User: The target is a glycosyl transferase family 28 C-terminal domain-containing protein from a Candidatus Woesearchaeota archaeon: MKIKLNSKNKVKTEKEKTIFVTVGNGKFDQLMIKIDELIERKVITNRVIAQIGLGEYKPKHFQFFTFQDSLEDHYKKADLVISHGGPGTVFEVLRLKRKLIALPNRDRTDPRHQVEYLQAISQESAALLYCNSVEELGQKLIEAKQFKFKSYCQPSCTIHQEIIKFLEK

The starting design is a nanobody: QVQLQESGGGLVQPGGSLRLSCAASGSTSGIIMTGWYRQVPGKERELVATIMRFGATKFADSARGRFTISRGNAKNTVYLQMNNLKPEDTAVYYCWSLTVRGGMRITWGQGTQVTVSS

How does it sit on the target?

Reply: It lies across a mostly helical surface. All structures here are modeled, so every effect on binding is a prediction, not a measurement. Residues are numbered sequentially along each chain, not by an antibody scheme.

The binder's CDR2 covers target R112, H113 and E116, hydrogen bonding through its backbone, while its R53 forms a salt bridge with target E124. Framework Y37 and L47, with W96 of CDR3, cover a hydrophobic stretch of the target at I159, I163 and F166, and framework R45 pairs with target E162. In CDR1, I32 rests on target A120, I121 and E124, and M33 on L167. CDR3's M104 reaches target F91, Y152 and P155.

The best design so far, initially this one, is the template for each variant.

User: Characterise the effect of T50L with F54T on binding.

Reply: Unfavourable: predicted binding suffers badly. Both positions are in CDR2. In the template, T50 touches target F166, while F54 lies along target E116, Q119, A120 and Q123 and hydrogen bonds through its backbone to R112 and E116. The variant cannot be placed reliably, so its contacts are unknown. Leucine may crowd F166, or threonine may be too short to replace the ring.

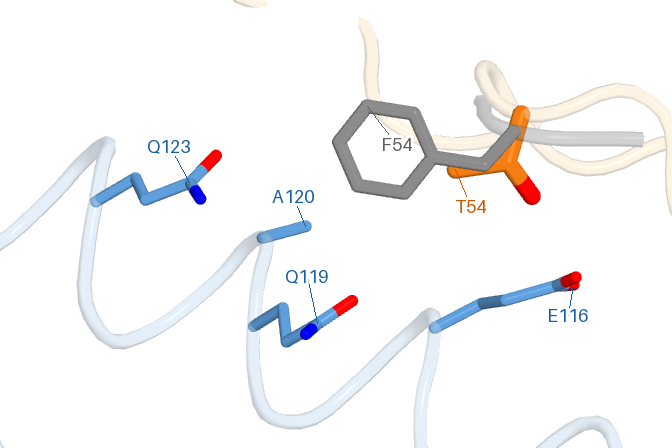
F54T beside target E116, Q119, A120 and Q123, with the old side chain gray, the new one orange and target residues blue. These views use one predicted model apiece and draw its polar contacts as dashes; the text counts only contacts that most of the models share.

User: Is the variant with F54I and G102L a stronger binder than the template?

Reply: No, it is predicted to be far weaker, and again no dependable pose emerges. G102, in CDR3, has no steady contact with the target, but leucine could restrict that loop. Isoleucine, like threonine, branches next to the backbone, which might disturb CDR2 at position 54. Either mutation could be responsible.

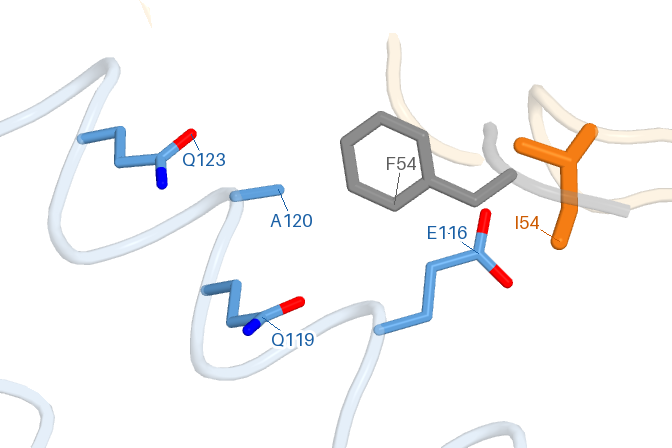
F54I with target E116, Q119, A120 and Q123.

User: So if I introduce G55S, does binding go down?

Reply: Yes, it drops in the prediction. Serine keeps this CDR2 position's backbone hydrogen bond to target E116, and binder K58 gains contact with target L167, but neighbouring F54 loses target A120 and Q123. Glycine probably allows a loop shape that even a small side chain disturbs.

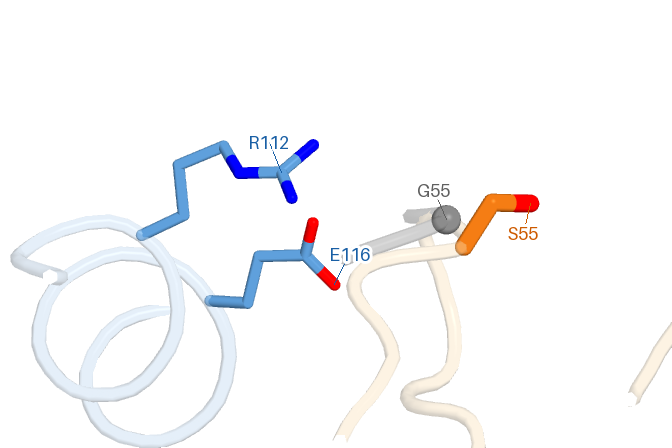
G55S near target R112 and E116.

User: Are M52F and T57S together likely to hurt the interaction?

Reply: Yes, they likely hurt it a great deal. In CDR2, M52 lies against target H113 and E116, and phenylalanine extends that to Y117 and L167. Position 57 loses its faint contact with target H113. Meanwhile binder F54 loses target A120 and Q123, and G55 loses its hydrogen bond to E116. The rigid ring may gain its contacts by displacing the loop, though T57S could contribute.

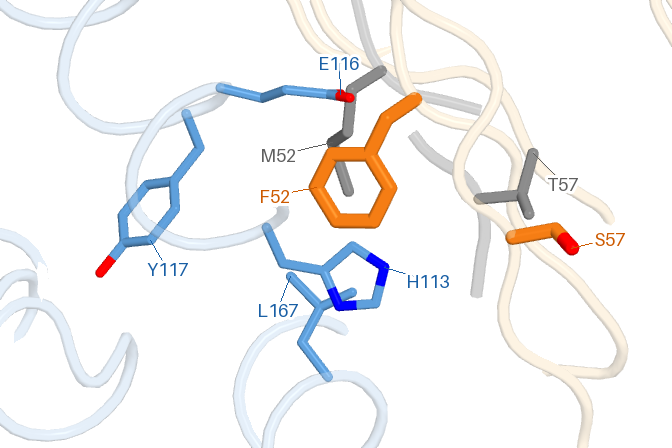
M52F and T57S with target H113, E116, Y117 and L167.

User: What effect does F54M with G102D have?

Reply: A favourable one: predicted binding improves, and this variant becomes the template. Methionine keeps contact with target E116 and Q119, but gives up A120, Q123 and the backbone hydrogen bonds at 54. D102 only grazes target Y152. Elsewhere, binder I32, M33 and M52 all gain contact with target Y117, while I106 and W108 leave target C157. A flexible, unbranched side chain may let the binder settle around Y117, but the credit belongs to the pair.

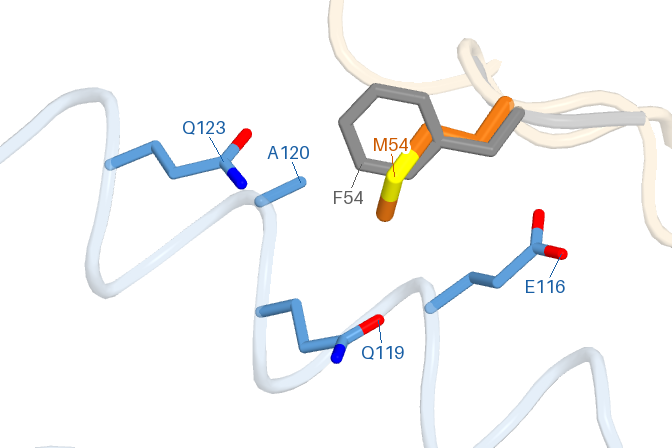
F54M with target E116, Q119, A120 and Q123.

User: Does K58F with R105Y make a stronger binder than this new template?

Reply: No, a much weaker one is predicted, with no trustworthy placement on the target. K58, in CDR2, runs past target H113 and F166 and hydrogen bonds to the backbone of K169. A phenylalanine side chain cannot make that bond. R105, in CDR3, only brushes target H160, so K58F is the likelier cause, though it is not tested alone.

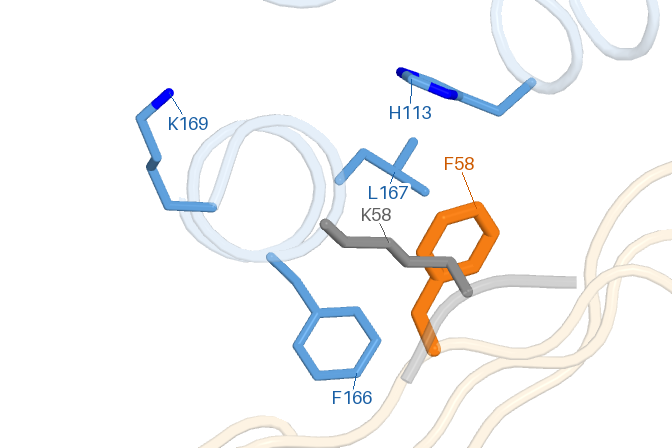
K58F with target H113, F166, L167 and K169.

User: If I introduce M52Q, does binding fall?

Reply: No, it is predicted to hold steady, and the template keeps methionine. Glutamine touches the same target residues, H113, E116 and Y117. Both side chains are flexible and similar in length, which suggests that shape matters more than hydrophobicity at this partly polar spot.

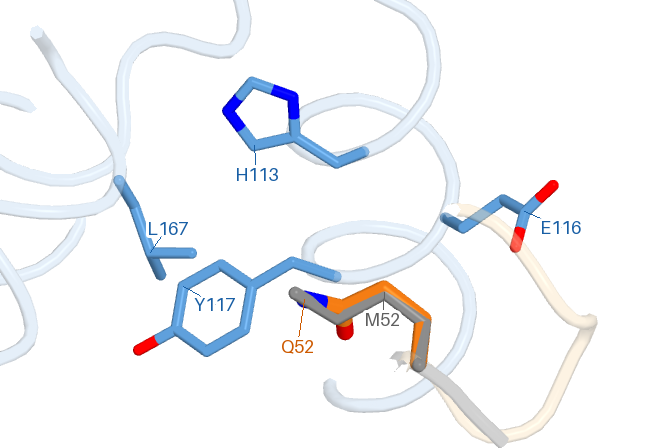
M52Q with target H113, E116, Y117 and L167.

User: Is F59L likely to harm the interaction?

Reply: No, it probably stays about the same, and the mutation is not kept. At this CDR2 position, phenylalanine and leucine both just skim target F166, so the ring seems to contribute little.

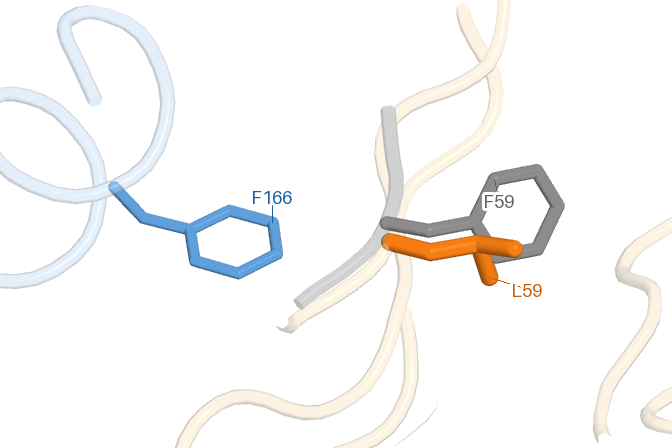
F59L beside target F166.

User: Characterise the effect of K58R.

Reply: Neutral: predicted binding is essentially unaltered, so lysine stays. Arginine preserves the contacts with target H113, F166 and K169 and the hydrogen bond to K169's backbone. It adds one to the backbone of F166, without evident benefit. Either long, positive side chain appears to suit this end of the target helix.

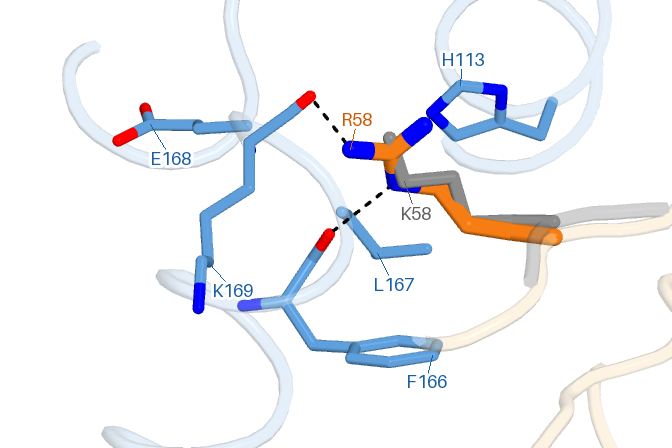
K58R with target H113, F166, L167, E168 and K169.

User: Is the variant with A56H and I106L stronger than the template?

Reply: No, it is computed to be far weaker. A56, in CDR2, nestles against target R112, H113 and E116. Histidine keeps these neighbours, but hydrogen bonds to E116 through its side chain instead of its backbone. In CDR3, I106L keeps target I163 and trades H160 for C157 and I159. Binder I32 and M33 both lose target Y117, and I32 also loses E124. Extra bulk at 56 or the new shape at 106 may tilt CDR1 away.

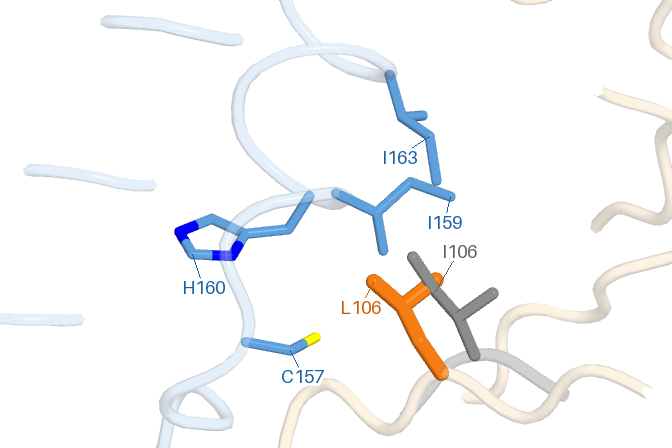
I106L with target C157, I159, H160 and I163.

User: So if I introduce I32D, does binding go down?

Reply: No, it goes up in the prediction, and I32D joins F54M and G102D in the template. In CDR1, isoleucine touches target Y117, A120 and E124. Aspartate keeps only A120 and puts its negative charge near E124. Binder R53 also loses its salt bridge to E124 and a hydrogen bond to target Q123.

In return, binder M33 gains target I163, R45 regains close contact with E162, and CDR3's L98 meets Y117. The smaller residue may allow a better fit elsewhere, but the contacts do not fully explain the gain.

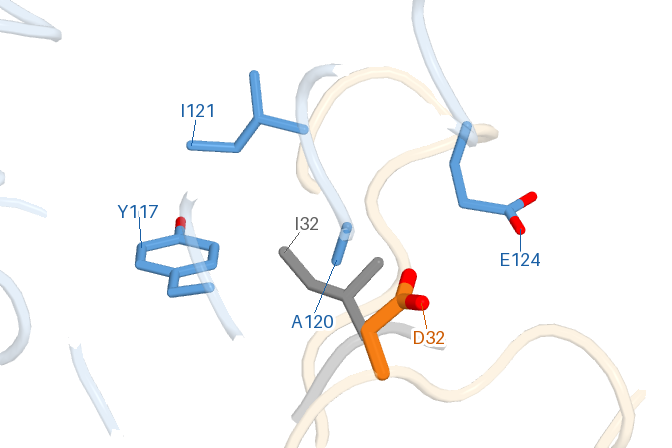
I32D with target Y117, A120, I121 and E124.

User: Would A56S with K58S hurt the interaction?

Reply: Yes, it likely hurts severely, and no reliable complex is predicted. Serine at 58 is probably too short to span target H113 and F166 and reach the backbone of K169. At 56, it adds a hydroxyl where alanine sits close against target R112, H113 and E116. Their effects cannot be separated here.

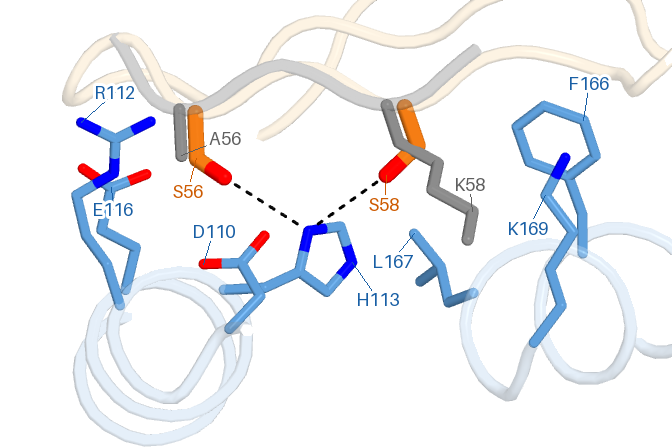
A56S and K58S with target D110, R112, H113, E116, F166, L167 and K169.

User: Describe the effect of A56S with L98Y.

Reply: Strongly unfavourable: predicted binding suffers. S56 keeps the backbone hydrogen bond to target E116 and adds one from its side chain, though it loses close packing with that residue. Y98 keeps leucine's contact with target Y117, reaches H160 and hydrogen bonds to both. The contacts look richer and do not explain the loss. Burying new hydroxyls might cost more than their bonds return.

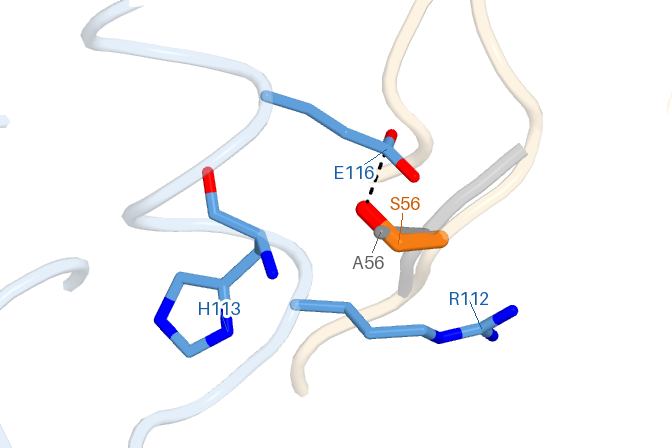
A56S with target R112, H113 and E116.

User: Does M54D with A56S bind more strongly than the template?

Reply: No, it is expected to bind far more weakly, and its position on the target is uncertain. M54 rests against target E116, so aspartate would put two negative charges together where CDR2 docks. Repulsion is plausible, but A56S also appears in the previous two variants and may share the blame.

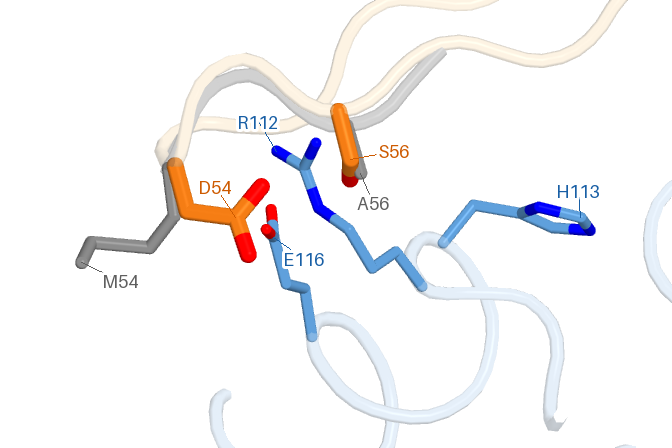
A56S and M54D, laid onto the earlier design's pose, with target R112, H113 and E116.

User: And if I introduce M54Y and T57H, does binding go down?

Reply: Yes, the prediction drops sharply. Tyrosine keeps methionine's contact with target E116 and adds a backbone hydrogen bond to it, while H57 loses threonine's light touch on target H113. Binder K58 gains target L167, but L98 loses Y117. The binder may be shifting off Y117, through either mutation. Since the starting design accommodates F54, a ring alone is an incomplete explanation.

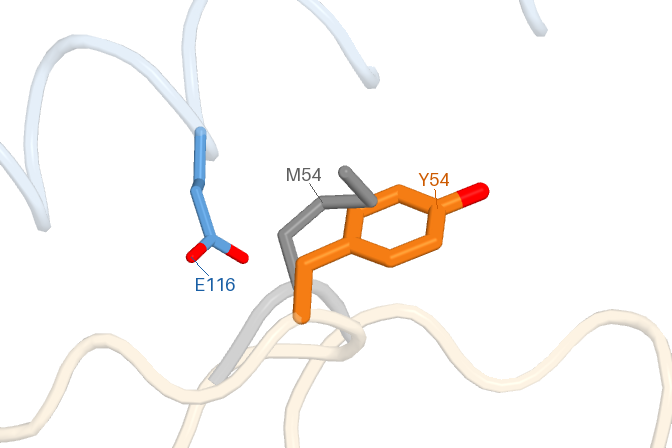
M54Y beside target E116.

User: Which design is best overall, and what does this target want?

Reply: The best carries I32D, F54M and G102D, and is predicted to bind far better than the start, with a confidently modeled interface: QVQLQESGGGLVQPGGSLRLSCAASGSTSGIDMTGWYRQVPGKERELVATIMRMGATKFADSARGRFTISRGNAKNTVYLQMNNLKPEDTAVYYCWSLTVRDGMRITWGQGTQVTVSS

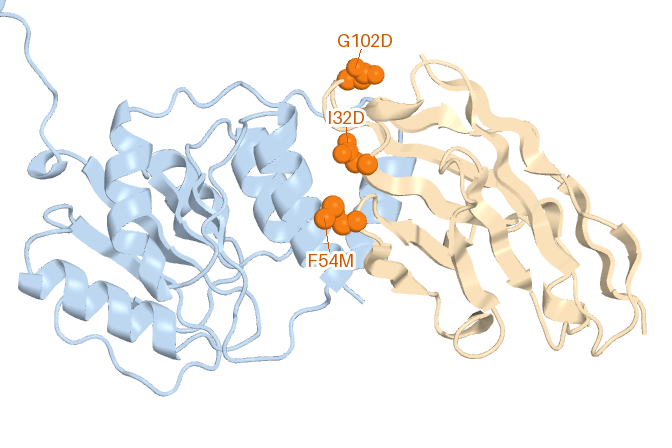
The whole final complex, with the target pale blue, the binder pale orange and side chains that differ from the start as orange spheres.

The predictions favor a CDR2 that fits closely against target R112, H113 and E116. That means glycine at binder position 55, probably alanine at 56, and flexible methionine or glutamine at 52. Methionine at 54 does best, though only tested against phenylalanine together with G102D. Position 58 suits lysine or arginine, which can reach the target backbone at K169, while 59 accepts leucine as readily as phenylalanine.

Hydrophobic binder residues carry much of the rest. M33, M52 and L98 surround target Y117, where contacts grow with both improvements. Y37, L47, W96 and I106 cover the target's I159 to F166 stretch, and M104 reaches F91 and Y152, with R45 supplying a salt bridge to E162. Several of these are never varied, so their role is inferred from the structure. Position 32 favors aspartate over isoleucine despite nearby target E124.

The predictions argue against serine at 55 and, less firmly because the mutations come in pairs, against enlarging 56, a ring at 52, a short or aromatic residue at 58, and threonine, isoleucine, aspartate or tyrosine at 54. Extra hydrogen bonds alone are a poor guide here, and preserving the fit of CDR2 appears to matter more.